# Mutating a minibinder against an L,D-TPase domain

The target is an L,D-TPase catalytic domain-containing protein from Pseudomonadota.

Target sequence: MTLPERVQRSAAEMFDRRPDAQALVVDVRSQRLYLFEDGDFVGEYPVSTAEKGTGNREGSLQTPLGLHRVDEKIGADAPMGMIFRGRRPTGERAEILTGPDERAARDDVTTRILWLAGLEPGVNQGGDVDSKRRYIYIHGTPEEGRIGRPASHGCVRMTNADVIALFDRVEVGALVDIIE

Starting binder: MISDEFGEEDYNTLERYAKKIEKGEKLDEETIKILKEVIEKAEKQGMPEEAQKHYEIIKKELQ

Computed backbone of the complex, before any changes:
Amino acid sequence: MTLPERVQRSAAEMFDRRPDAQALVVDVRSQRLYLFEDGDFVGEYPVSTAEKGTGNREGSLQTPLGLHRVDEKIGADAPMGMIFRGRRPTGERAEILTGPDERAARDDVTTRILWLAGLEPGVNQGGDVDSKRRYIYIHGTPEEGRIGRPASHGCVRMTNADVIALFDRVEVGALVDIIE
Amino acid sequence: MISDEFGEEDYNTLERYAKKIEKGEKLDEETIKILKEVIEKAEKQGMPEEAQKHYEIIKKELQ
């Protein structure tokens, strides 16, 4: 068994809550996203979470912890690399940077957006700690070479191909636990 | 590292606080400092058309 016990425990708790749900575990420590369906592990993807670590406060530039849901999905028909601004396609496609030290000139959101809403009042829902109002997404990035280590400003980044694969499989309402 | 160019986080910051201003919420001093930095970036580099109304709401409030 190669899954960390913390990931298995997170998934088990989500299935206790909703036995037939899709469940995603974003594990900050491993920089991986794990997908479970009907209690079964079905896949994993490398990700990048915030360079500044974890934290739930707006303005912190940190990845929020705790239980969320996929609240909205945006970009279903967009070509790979489509740049989004304010949840709208711009018509411009990003140059994808595959080098591990390459940085894009802009912090662009590309390809697909899974927009998260927090489910824990006072922790990631409401006030200054509301993940939805912080615009916390799982999304594609032009900085594919940096995936697998912290590099974002709060969101969960994926390669453009991986975020399409996830997007096509995950439904609105899927549970997402972000842990460390 | 934060991007040198106006990006999605800058857009989201303008949108977030433009909405708070429209609802009559007061801005604290730390937020005002952040907004002045984003406004300065937008003015030096330009901003997407979609950001213009958020920028104007915030600029008026900060005057």
């Amino acid at each position: 068994m190669t899954l960390p016990e913390r990931v298995q425990r997170s998934a088990a708790e989500m299935f206790d809550r909703r036995p037939d749900a899709q469940a995603l575990v974003v594990d900050v420590r491993s920089q991986r996203l794990y997908l479970f369906e009907d209690g079964d592990f079905v896949g994993e993807y490398p990700v990048s979470t915030a360079e500044k670590g974890t934290g739930n406060r707006e303005g912190s530039l940190q990845t929020p912890l705790g239980l969320h849901r996929v609240d909205e999905k945006i970009g279903a028909d967009a070509p790979m690399g489509m740049i989004f601004r304010g949840r709208r396609p711009t018509g411009e496609r990003a140059e994808i940077l595959t080098g591990p030290d390459e940085r894009a000139a802009r912090d662009d959101v590309t390809t697909r957006i899974l927009w998260l809403a927090g489910l824990e009042p006072g922790v990631n829902q409401g006030g200054d700690v509301d993940s939805k109002r912080r615009y916390i997404y799982i999304h594609g990035t032009p900085e594919e070479g940096r995936i697998g280590r912290p590099a974002s400003h709060g969101c969960v980044r994926m390669t453009n191909a991986d975020v399409i694969a996830l997007f096509d499989r995950v439904e609105v309402g899927a549970l997402v636990d972000i842990i460390e | 590292m934060i991007s040198d160019e106006f990006g999605e986080e800058d857009y989201n910051t303008l949108e977030r606080y433009a909405k708070k201003i429209e609802k009559g919420e007061k801005l604290d001093e730390e937020t005002i400092k952040i907004l002045k930095e984003v406004i300065e970036k937008a003015e030096k580099q330009g901003m997407p058309e979609e950001a213009q109304k958020h920028y104007e709401i915030i600029k008026k409030e900060l005057q």

All structures and changes in binding described here were predicted by computation, and none was measured.

## The first helix and the N-terminal loop

The first step, Y11L, was predicted to be neutral. In the binder's first helix, Tyr11 had rested against the target's Arg85 and Gly86, whereas leucine reached only Arg85. The tyrosine's extra reach apparently counted for little. The starting design remained the incumbent, the best so far and the basis for the next mutation.

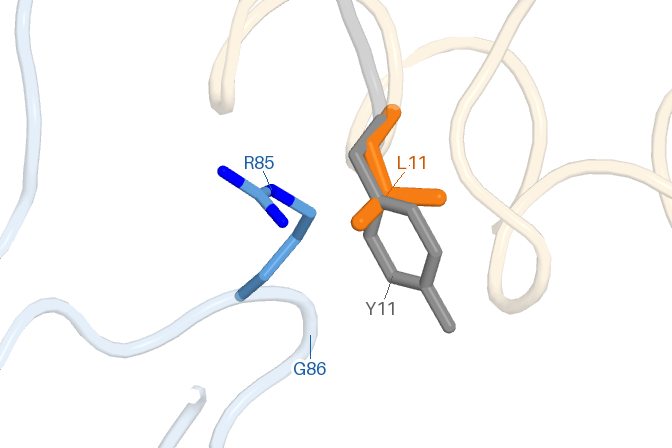
Y11L beside target Arg85 and Gly86, with the old side chain in gray, the new one in orange and target residues in blue. Each close-up shows one of several predicted models, with close polar atoms joined by dashes; the text goes by what most predictions agree on, which may be fewer bonds.

S3Y ranked higher and became the incumbent. Ser3, in the binder's N-terminal loop, had touched target Arg106 and hydrogen-bonded to the backbone of Ala105. Tyrosine lay along the target loop from Ala104 to Asp107, met Glu143 and His153, and formed hydrogen bonds with Glu143 and Arg157. A broad ring with a polar tip can cover surface and reach charged partners beyond a serine's range, which probably explains the gain. Elsewhere, binder Arg16 bonded to the backbone of target Arg134, while binder Glu9 came near the similarly charged Asp107.

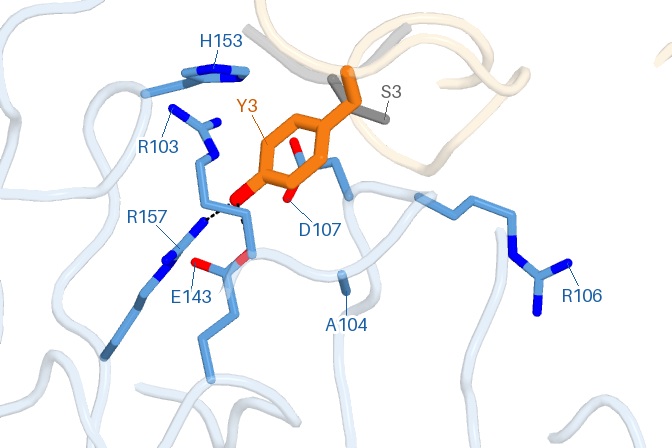
S3Y with target Arg103, Ala104, Arg106, Asp107, Glu143, His153 and Arg157.

Y11H was predicted to be beneficial and was carried forward. Histidine lay against target Arg85 and Gly86 just as tyrosine had, so the local contacts did not explain the improvement. Binder Tyr3 gained a hydrogen bond to target Arg103, perhaps reflecting a small shift in how the binder sat.

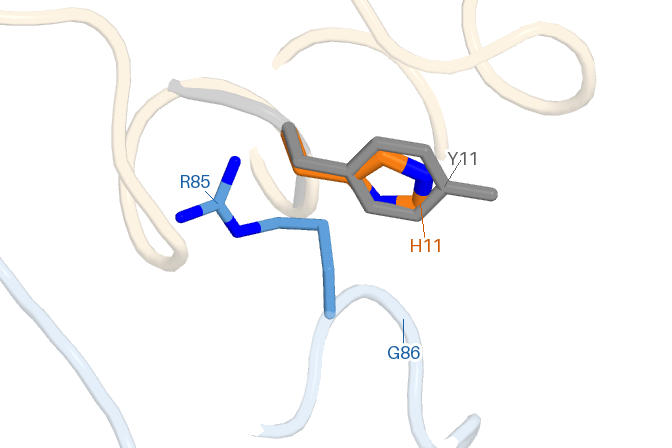
Y11H next to target Arg85 and Gly86.

## The third helix and the loop contacts

E50D ranked about level with the incumbent and was not kept. Glu50, in the binder's third helix, had both leaned on target Arg88 and formed a salt bridge with it. The shorter aspartate preserved the bridge but gave up the packing, which seemed to matter little.

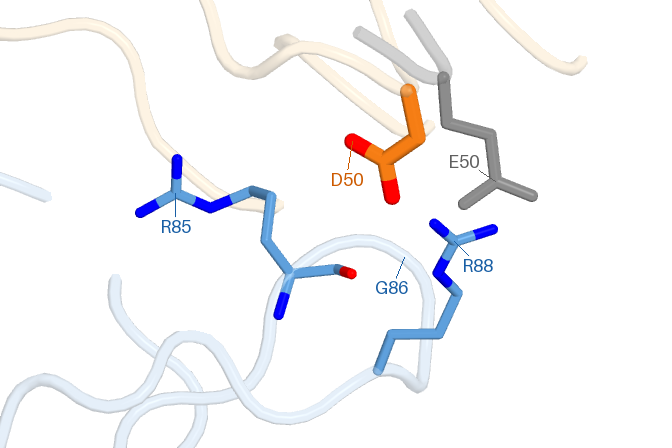
E50D with target Arg85, Gly86 and Arg88.

E5Y ranked far lower. Binder Glu5 had nestled against target Ala105 and Arg106, making a backbone-to-backbone hydrogen bond with the former and a salt bridge with the latter. The variant could not be placed reliably on the target, so its contacts were unknown. Losing the negative charge beside an arginine, or forcing a bulky ring into this stretch, may have been responsible.

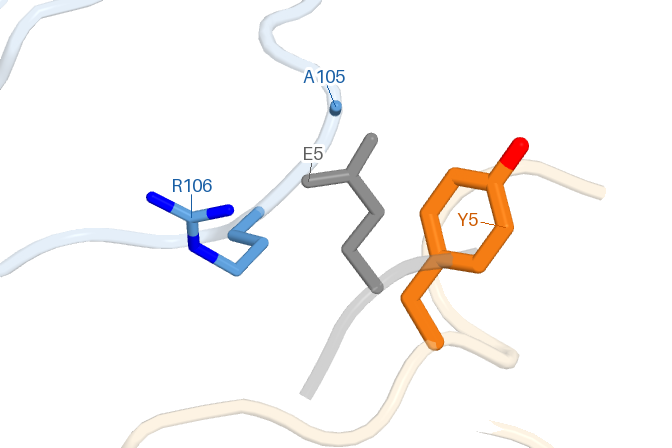
E5Y alongside target Ala105 and Arg106.

The combination Y3H+D4F+K20H was predicted to be deleterious. His3 still hydrogen-bonded to target Glu143 but no longer reached Arg103, Ala104, His153 or Arg157. Phe4 merely grazed Ala105, where Asp4 had made a backbone hydrogen bond. In the first helix, His20 exchanged a salt bridge with target Glu58 for packing against it and hydrogen bonds to Glu58 and Arg133.

Binder Glu8 and Glu9 also lost hydrogen bonds, to Tyr137 and Asp107 respectively, and binder Lys23 came near the positive Arg133. The smaller ring at position 3 was a plausible cause of the drop, but the mutations could not be judged separately.

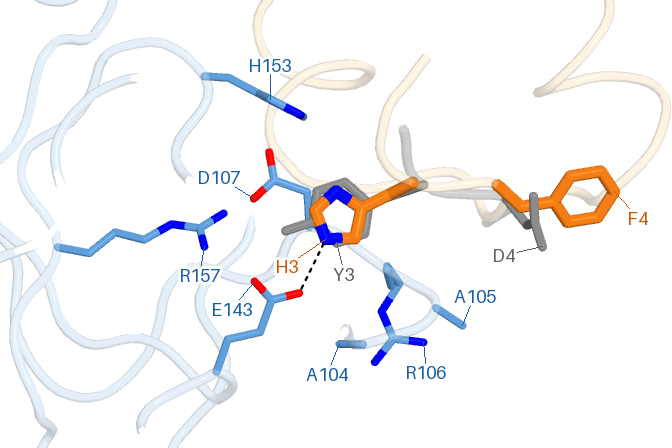
Y3H and D4F with target Ala104 to Asp107, Glu143, His153 and Arg157.

## Around the target's Asp107 and His153

E9H+V38I ranked higher, and both mutations joined the incumbent. Glu9, in the binder's first helix, had touched target Leu61 and His153 and made a backbone hydrogen bond with Asp107, but it had also placed a negative charge near that aspartate. His9 retained the His153 contact without the repulsion. Position 38, in the second helix, had no lasting contact with the target as either valine or isoleucine.

Relief of the charge conflict was the likeliest explanation, although an indirect effect of Ile38 could not be excluded. Meanwhile, binder Arg16 gained a salt bridge with target Glu58, binder Glu50 settled against Arg85, and binder Asp4 lost its backbone bond to Ala105.

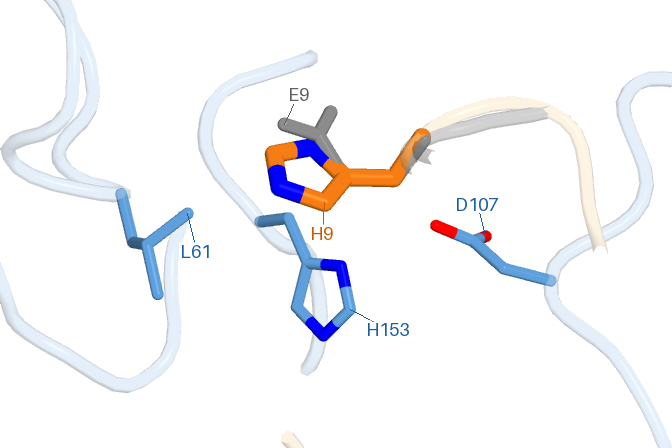
E9H among target Leu61, Asp107 and His153.

H9F+H11Y was predicted to be strongly deleterious. Phe9 touched target Leu61 as well as His153, and Tyr11 had the same neighbors as His11, Arg85 and Gly86. Farther away, however, target Arg85 lost its salt bridge with binder Glu8 and its packing with binder Glu50, so the larger rings may have disturbed the fit. Position 11 had already favored histidine over tyrosine, so the whole loss could not be assigned to Phe9.

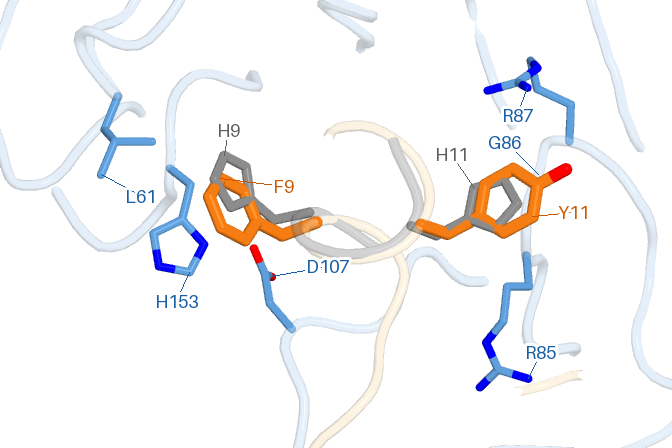
H9F and H11Y with target Leu61, Arg85 to Arg87, Asp107 and His153.

Y3F+F6V+E15Q also ranked much lower, and the prediction yielded no dependable arrangement of the complex. The mutations removed the Tyr3 hydroxyl, suited to bonding with target Glu143 and Arg157, and shrank Phe6, a loop residue that had only brushed Arg85 and Arg106. They also neutralized Glu15, which had formed a salt bridge with target Arg87 from the first helix while resting on Tyr135. Any of these changes could have contributed.

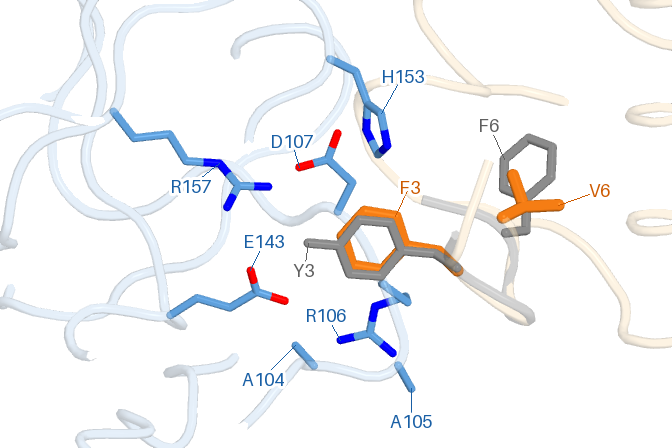
Y3F and F6V near target Ala104 to Asp107, Glu143, His153 and Arg157.

## The target's Glu58 and the site around binder position 3

D4K+R16L+K36R was predicted to be beneficial and gave a new incumbent. Where Asp4 had hardly met target Ala105, Lys4 restored the backbone hydrogen bond. Leu16, in the first helix, lay against target Glu58 in place of the salt bridge from Arg16. Position 36, in the second helix, made no persistent target contact before or after.

Binder Glu5 regained its salt bridge with Arg106 and binder Lys20 added packing against Glu58, while binder Glu8 lost a hydrogen bond to Tyr137. A better-seated loop may have helped, though no single mutation could be credited. The salt bridge from position 16 appeared to be dispensable.

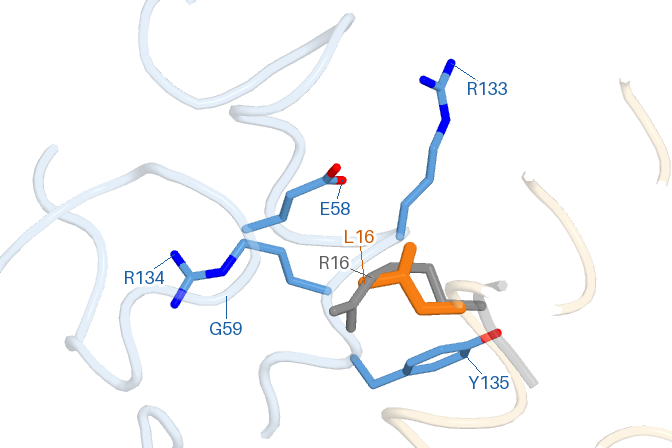
R16L with target Glu58, Gly59, Arg133, Arg134 and Tyr135.

Y3L ranked lower. Tyrosine had packed against target Ala104, Arg106, Asp107, Glu143 and His153 and hydrogen-bonded to Glu143 and Arg157, but leucine held no consistent contact at all. Binder Lys20 also stopped packing against Glu58. A branched, greasy side chain seemed a poor match for such a polar site.

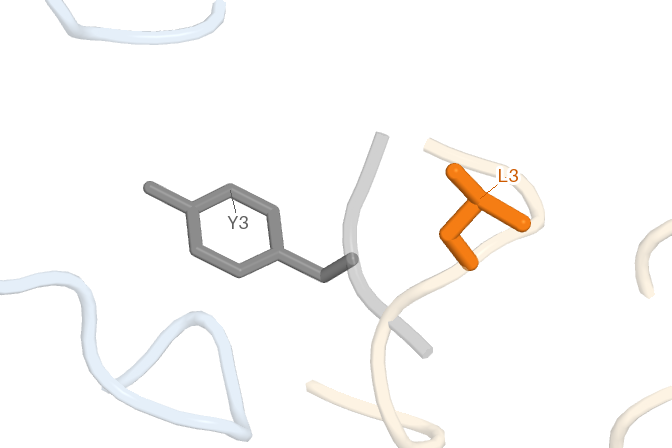
Y3L with the old binder laid onto the new pose, and no target residue near enough to be drawn.

Y3F on its own was predicted to be deleterious. Phenylalanine kept all of the tyrosine's packing partners and added target Ala105, but could not hydrogen-bond to Glu143 or Arg157. Since the two side chains differ only by a hydroxyl, this was the clearest evidence that those bonds mattered. The complex could still be modelled, suggesting that Y3F alone had not caused the larger drop of Y3F+F6V+E15Q, although the incumbent had changed in between.

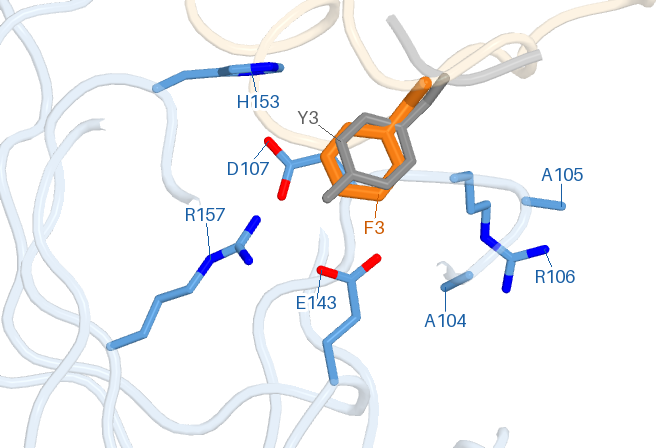
Y3F with target Ala104 to Asp107, Glu143, His153 and Arg157.

## Around the target's Arg85 and Gly86

With K4I+F6Y+E8L, the design ranked far below the incumbent and had no trustworthy placement on the target. Glu8, early in the first helix, had lain against target Arg85 and Val109, hydrogen-bonded to the backbone of Gly86, and paired its own backbone with that of Asp107. A leucine side chain cannot accept a hydrogen bond, making E8L a reasonable suspect. Yet the branched Ile4 might have upset the backbone bond from Lys4 to Ala105, and the effect of adding a hydroxyl to the lightly engaged Phe6 was unknown.

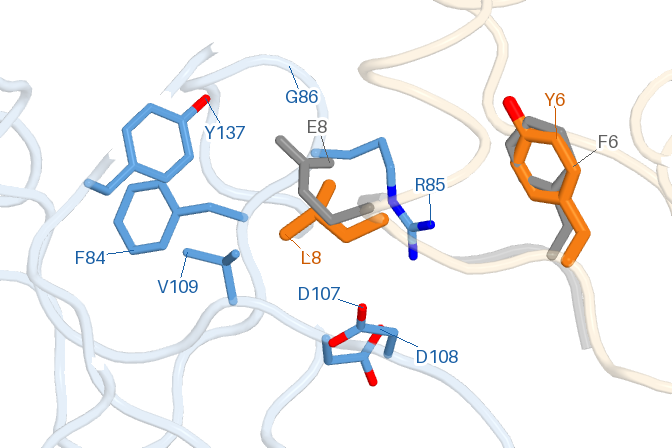
E8L and F6Y, with the variant laid onto the earlier design's pose, beside target Phe84 to Gly86, Asp107 to Val109 and Tyr137.

E50S was predicted to be neutral, leaving the incumbent in place. Binder Glu50 had rested on target Arg85, which the small serine scarcely reached. Together with E50D, this suggested that position 50 contributed little.

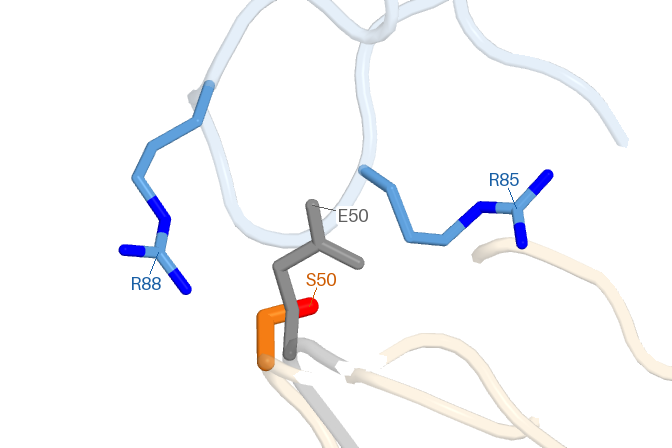
E50S near target Arg85 and Arg88.

Y3I+E5R+E8D ranked far lower. Ile3, like leucine before it, kept none of the tyrosine's contacts. Arg5 retained the backbone bond to target Ala105 but lost its packing there, and it put a positive side chain against Arg106 where a salt bridge had been. Asp8 preserved the bonds to Gly86 and Asp107 and the contact with Val109, but fell short of Arg85. Each mutation gave something up, and their shares of the loss could not be separated.

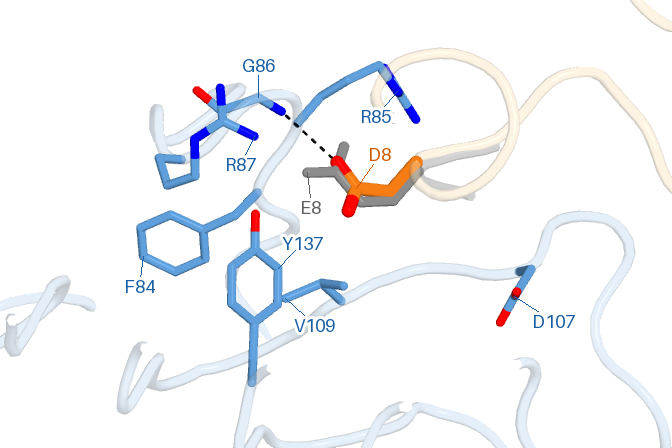
E8D with target Phe84 to Arg87, Asp107, Val109 and Tyr137.

## The whole interface

The best design was the incumbent produced by D4K+R16L+K36R. It carried S3Y+D4K+E9H+Y11H+R16L+K36R+V38I, ranked far higher than the start, and had a confidently predicted interface.

Final binder: MIYKEFGEHDHNTLELYAKKIEKGEKLDEETIKILREIIEKAEKQGMPEEAQKHYEIIKKELQ

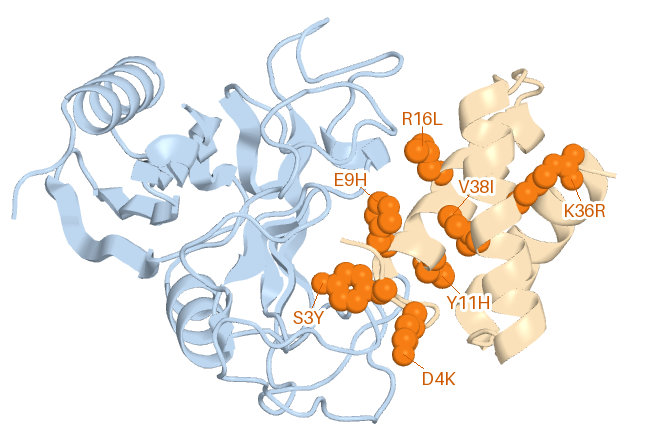
The final complex, with the target in pale blue, the binder in pale orange and side chains that differ from the start as orange spheres.

The predictions favored a binder held mainly by its N-terminal loop and first helix. Position 3 did best as tyrosine, with its ring along the target's Ala104 to Asp107 loop and its hydroxyl within reach of Glu143 and Arg157. The backbones of positions 4 and 5 paired with Ala105, and Glu5 complemented Arg106.

Along the helix, the favored design placed Glu8 by target Arg85 and Gly86, histidine instead of an acid at position 9 near Asp107, and histidine instead of tyrosine at position 11. Binder Asn12, Glu15 and Lys19 supplied polar contacts around Arg87, Tyr135 and Tyr137, while Leu16 and Lys20 met Glu58, though none of these was tested alone. Position 50 tolerated shorter side chains.

The predictions argued against dropping the hydroxyl at position 3 or putting tyrosine at position 5. Less directly, because the mutations came in combinations, they also discouraged a positive charge facing Arg106, larger rings at positions 9 and 11 together, and replacing Glu8 or Glu15.